The target is the putative dimethylsulfoniopropionate lyase DddL from Cereibacter sphaeroides: MHSLSERVEQLRLNDCPDWLYLLHEFDALYRQGSDGGSRPIRTHRKRVRDSLALIVEANPAVNDRPPEVKPVTAHLGRALDLGERGAVQGMSRALARVAGRLTWEYGYEKVPKALARKYAYCEILGPRGPICAERLILGFVLFAPSTTYPQHSHKDIEESYISVAGAWSENDAAVHAPGSLILNRPGLEHRITTGDLSPCLLAYAWTGSEERLNQPGMKLSSPRKARIEKGI

The starting antibody Fv (heavy chain H:, light chain L:, each numbered sequentially; target residues take no prefix): VH: EVQLVQSGAEVKKPGESLKISCKASGYSFTSYWINWVRQMPGKGLEWMGRIYPGDSDTNYAGKFKDQVTISADKSISTAYLQWSSLKASDTAMYYCARLYDYWGYFDYWGQGTLVTVSS VL: DIQMTQSPSSLSASVGDRVTITCRASQDISNYLNWYQQKPGKAPKLLIYDASNLETGVPSRFSGSGSGTDFTFTISSLQPEDIATYYCQQYDNRPYTFGQGTKVEIK

Every structure and binding effect described here is inferred by computation, and none has been measured.

Q: What does H:Tyr102Asn/H:Gly104Asp/L:Asn31Tyr, in CDR-H3 and CDR-L1, do for the starting design?

A: Predicted binding is unchanged and remains poor. Neither the start nor this mutant, with its more polar CDR-H3, settles into a reliable pose, so there are no contacts to compare. The start remains the parent, the design on which the next mutant is built.

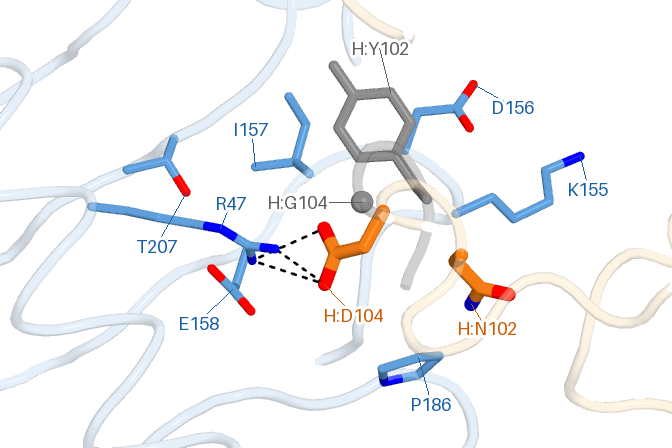
H:Tyr102Asn/H:Gly104Asp, with old side chains in gray, new ones in orange, and target residues including Arg47, Asp156 and Pro186 in blue. Each close-up shows one of several predicted models, with close polar atoms joined by dashes; only those that persist from model to model count as bonds in the text.

Q: How does H:Gly26Tyr/H:Trp103Leu fare?

A: Predicted binding is just as poor. Adding an aromatic ring to CDR-H1 while removing one from CDR-H3 leaves the antibody's placement uncertain, and the parent is kept.

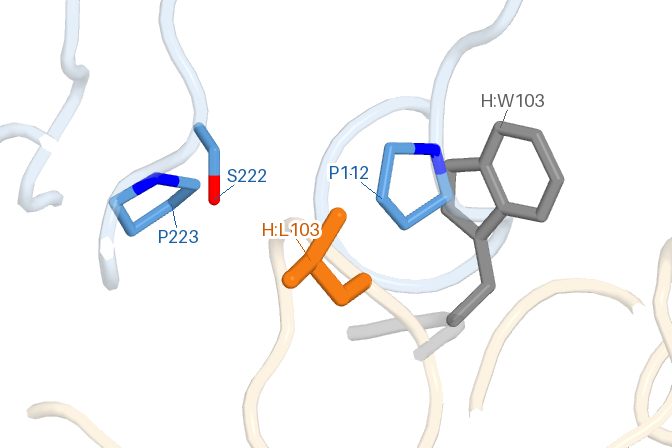
H:Trp103Leu with target Pro112, Ser222 and Pro223, the old binder overlaid on the new pose.

Q: What follows from H:Tyr102His/L:Asn93Lys, in CDR-H3 and CDR-L3?

A: A large predicted gain makes this mutant the parent. It has a well-defined pose, in which H:His102 hydrogen-bonds to the backbone of target His154 and Asn184 and lies against Pro186 and the stretch from His154 to Glu158. L:Lys93 forms a salt bridge with Glu210. A smaller polar ring plausibly suits the exposed backbone, and a positive charge suits the glutamate, but this mutant cannot divide the credit.

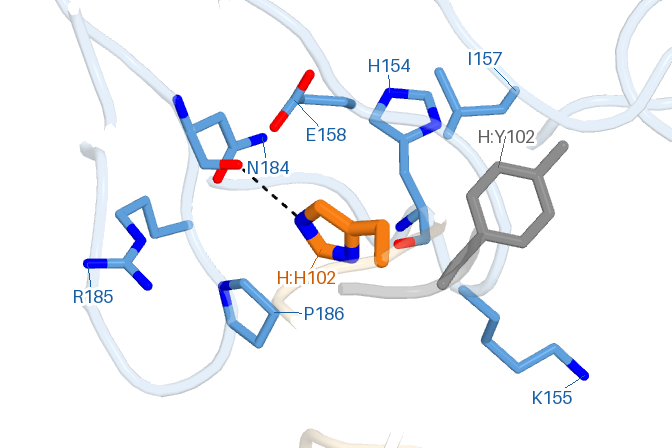
H:Tyr102His among target residues including His154, Glu158, Asn184 and Pro186.

Q: What is the effect of H:Tyr105His/L:Ser30Trp, in CDR-H3 and CDR-L1?

A: Predicted binding is essentially unchanged, so the parent stays. L:Trp30 keeps the serine's contact with target Arg135 and also reaches Ser51, Leu54 and Ile55. H:His105 only grazes Arg39, where tyrosine grazes Arg47 too. The wider coverage may be offset elsewhere, as L:Asp50 loses its packing against Arg47 and L:Lys93 approaches the like-charged Arg135.

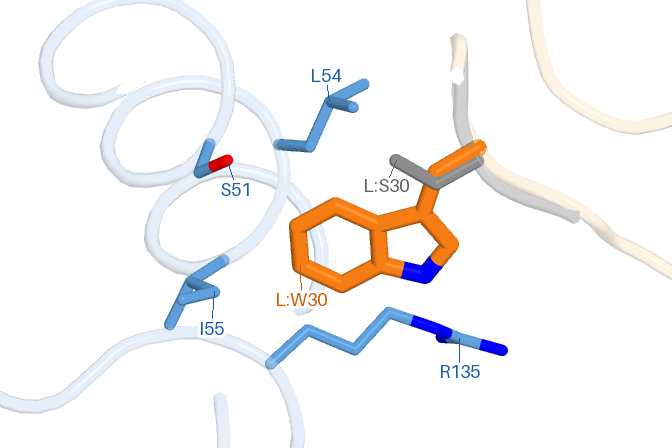
L:Ser30Trp with target Ser51, Leu54, Ile55 and Arg135.

Q: How does H:Asn59Tyr/H:His102Ser/L:Lys93Tyr compare with the parent?

A: It is predicted to weaken binding greatly and is dropped. No dependable pose remains. In the parent, H:Asn59 of CDR-H2 has no lasting target contact, so losing the histidine's packing or the lysine's bridge to Glu210 seems the likelier cause.

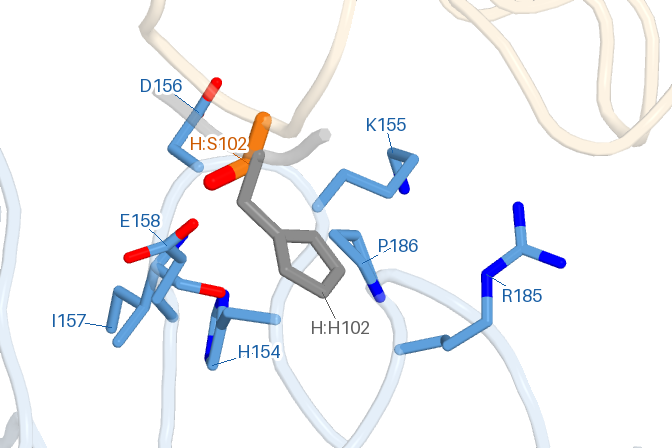
H:His102Ser with target His154 through Glu158, Arg185 and Pro186.

Q: And H:His102Ser/L:Lys93Asn/L:Tyr96Trp?

A: This is another large predicted loss, and the parent stands. The pose again becomes uncertain. L:Tyr96 of CDR-L3 has no steady contact to lose, so suspicion falls on what these two mutants share: serine at H:102 and removal of the positive charge at L:93.

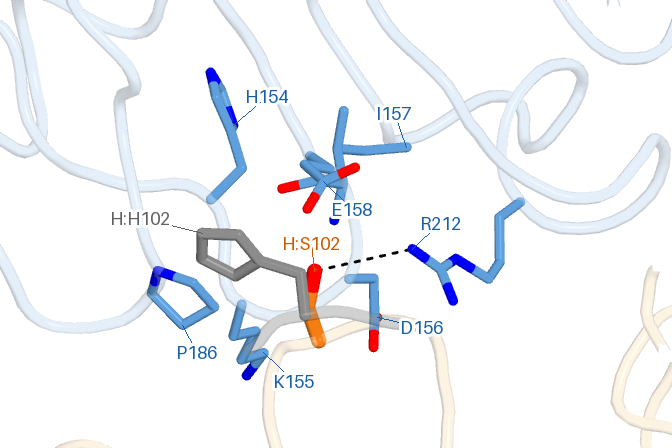
H:His102Ser with target His154 through Glu158, Pro186 and Arg212.

Q: What does the single replacement L:Asn53Tyr do in CDR-L2?

A: Predicted binding is sharply reduced, and the mutant is set aside. The parent's asparagine rests against target Lys46, whereas with tyrosine the antibody finds no convincing placement. The bulkier ring may be hard to fit in this parent, though the contacts do not show why.

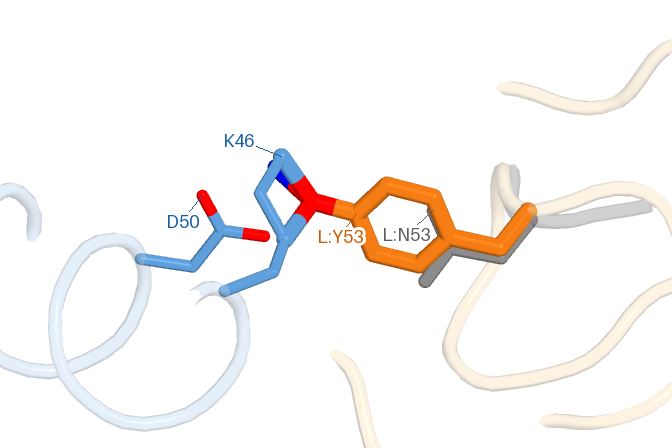
L:Asn53Tyr with target Lys46 and Asp50.

Q: What happens with H:His102Ser/H:Gly104Ser?

A: Predicted binding stays about level, and the parent is retained. H:Ser102 covers less surface than histidine but hydrogen-bonds to the backbone of target His154, Lys155 and Asp156. H:Ser104, like glycine, just brushes Arg47. Nearby, H:Asp101 gains a salt bridge to Arg47 while H:Trp33 loses its hydrogen bond to Asp156. Since serine is tolerated at H:102 here, removing L:Lys93 becomes the more probable explanation for the two earlier losses involving it.

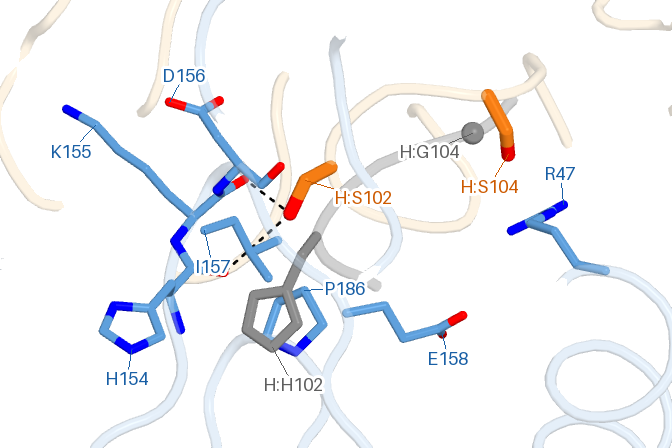
H:His102Ser/H:Gly104Ser with target Arg47, His154 through Glu158 and Pro186.

Q: What comes of L:Ser30Trp/L:Asn31Tyr/L:Asn53Tyr?

A: Together they are predicted to strengthen binding greatly, giving a new parent. Where L:Asn31 only skims target Asp50, L:Tyr31 lies against Arg47, Asp50 and Leu54 and hydrogen-bonds to Ser51 and the Arg47 backbone. L:Trp30 adds Ser51, Leu54 and Ile55 to the Arg135 contact, and L:Tyr53 touches Thr43 as well as Lys46.

L:Tyr31 looks well suited to this helix, offering both a flat ring and a hydroxyl, but its contribution is not isolated, and it does not rescue the first mutant. Context evidently matters, since L:Tyr53 alone gives a large predicted loss.

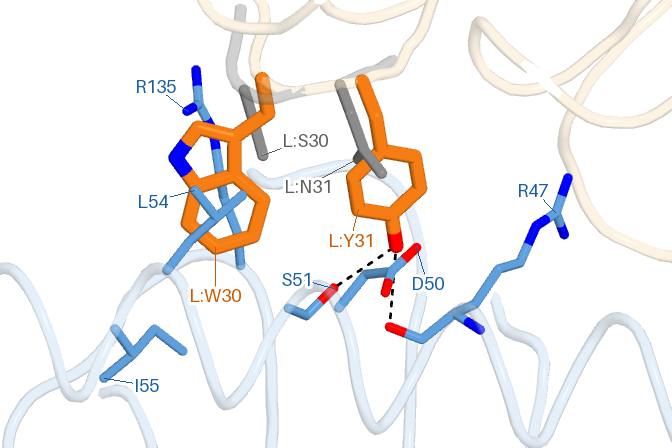
L:Ser30Trp/L:Asn31Tyr with target Arg47, Asp50, Ser51, Leu54, Ile55 and Arg135.

Q: How does H:His102Ala/L:Ser52Asp/L:Tyr96Trp fare?

A: There is no clear predicted gain or loss, so none is carried forward. H:Ala102 gives up the histidine's hydrogen bonds and touches only target Asp156 and Pro186. In CDR-L2, L:Asp52 forms a salt bridge with Lys46 where serine has no stable contact, which may compensate. L:Trp96, like tyrosine, does not engage the target.

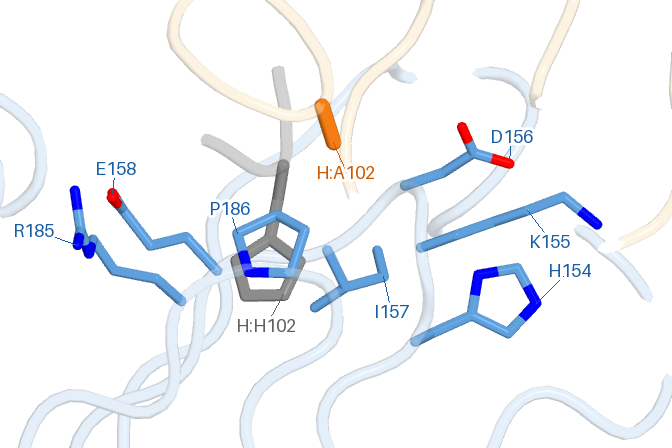
H:His102Ala with target His154 through Glu158, Arg185 and Pro186.

Q: What is the result of H:Gly104Glu/L:Arg94Asn?

A: Predicted binding is greatly reduced, leaving the parent in place. The mutant has no trustworthy pose. It removes the CDR-L3 arginine that pairs with target Glu211 and puts a long acidic side chain where glycine skims Arg47. Either the lost charge pair or crowding of CDR-H3 could be responsible.

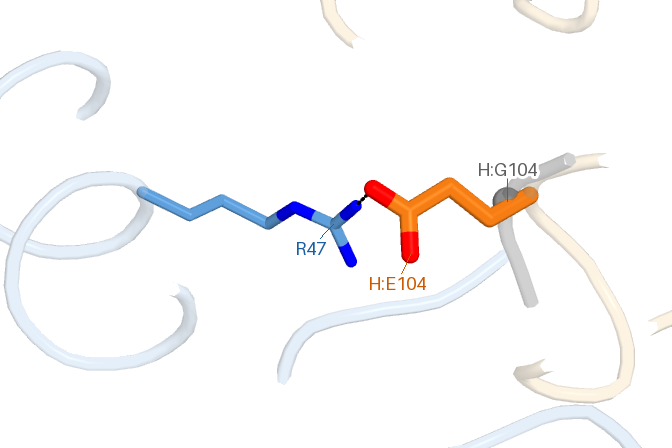
H:Gly104Glu with target Arg47.

Q: What does H:His102Asn/L:Trp30Tyr/L:Tyr53Arg do?

A: Predicted binding is improved, and this mutant becomes the parent. H:Asn102 keeps hydrogen bonds to the backbone of target Asp156 and Ile157 but drops those to His154 and Asn184. L:Tyr30 retains only the Leu54 and Arg135 contacts, and L:Arg53 only Lys46. These sparser contacts do not explain the gain, although smaller side chains at H:102 and L:30 might fit with less strain.

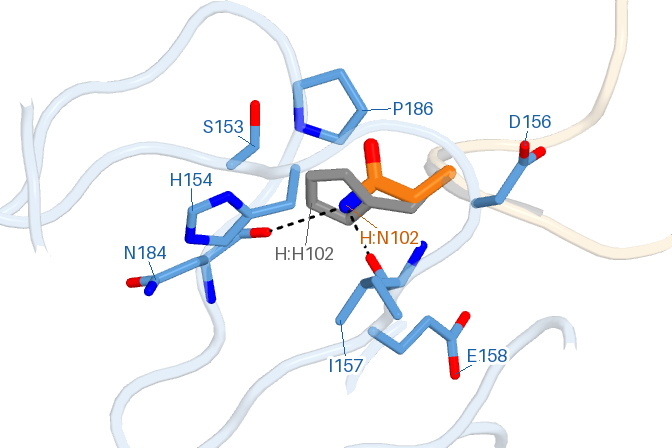
H:His102Asn among target residues including His154, Asp156, Ile157 and Pro186.

Q: What follows from L:Arg53Tyr/L:Lys93Asn?

A: The pair brings a large predicted loss and is not kept. L:Tyr53 stays against target Lys46 and adds a hydrogen bond to it. L:Asn93, however, hardly reaches Glu210 and Glu211, and H:Asn102 loses its hold on Ile157. Since the previous parent accommodates L:Tyr53, the missing Glu210 salt bridge is the main suspect, even though the lysine's repulsion from Arg135 goes with it.

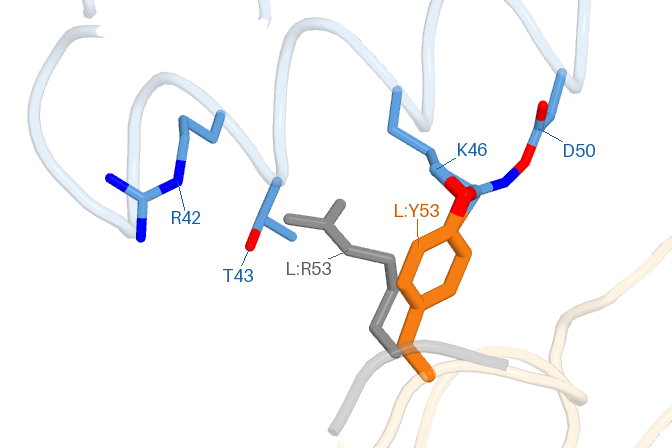
L:Arg53Tyr with target Arg42, Thr43, Lys46 and Asp50.

Q: How does H:Asp101Ser/H:Asn102Gln/L:Lys93Asn compare?

A: It is predicted to weaken binding substantially, so the parent is unchanged. In CDR-H3, H:Ser101 turns a like-charge approach to target Glu158 into a hydrogen bond but forfeits the Arg185 salt bridge. The longer H:Gln102 lies along the target loop without the asparagine's hydrogen bonds, and L:Asn93 again lacks the Glu210 bridge. Each may contribute, though every mutant that removes L:Lys93 shows a large predicted loss.

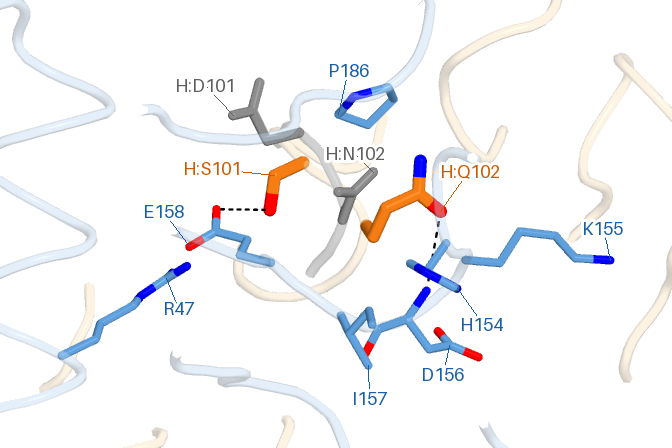
H:Asp101Ser/H:Asn102Gln with target Arg47, His154 through Glu158 and Pro186.

The best design overall, a large predicted gain over the start, carries H:Tyr102Asn/L:Ser30Tyr/L:Asn31Tyr/L:Asn53Arg/L:Asn93Lys: VH: EVQLVQSGAEVKKPGESLKISCKASGYSFTSYWINWVRQMPGKGLEWMGRIYPGDSDTNYAGKFKDQVTISADKSISTAYLQWSSLKASDTAMYYCARLYDNWGYFDYWGQGTLVTVSS VL: DIQMTQSPSSLSASVGDRVTITCRASQDIYYYLNWYQQKPGKAPKLLIYDASRLETGVPSRFSGSGSGTDFTFTISSLQPEDIATYYCQQYDKRPYTFGQGTKVEIK

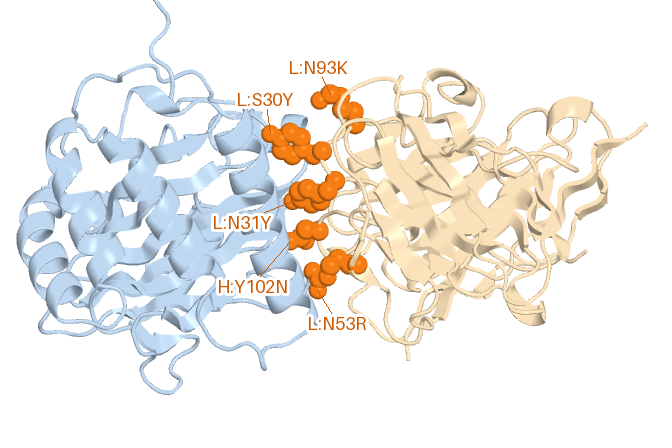
The whole final complex, with the target in pale blue, the binder in pale orange and side chains that differ from the start as orange spheres.

Against DddL, the predictions favor positive side chains at L:93 and L:94, facing target Glu210 and Glu211, with the stronger evidence for L:Lys93. At H:102 they favor a compact polar residue that hydrogen-bonds to the target backbone around Asp156. The best design uses asparagine, though histidine, serine and even alanine are tolerated in some combinations. Along the target helix from Arg47 to Leu54, they favor tyrosine at L:31 together with an aromatic residue at L:30.

Inherited residues carry much of the remaining modelled interface. H:Trp33 and H:Trp103 pack against target Asp156, which pairs with H:Arg50. Acidic side chains meet the target's basic ones: H:Asp55 and H:Asp57 at Lys155, H:Asp101 at Arg185, L:Asp50 at Arg47, L:Glu55 at Arg39 and L:Asp92 at Arg135.

The predictions argue against neutralizing the two basic CDR-L3 residues, against tyrosine at L:53 without the CDR-L1 aromatics and, less certainly, against glutamate at H:104. They favor matched charges and well-placed polar groups, while extra contact alone does not reliably bring a predicted gain.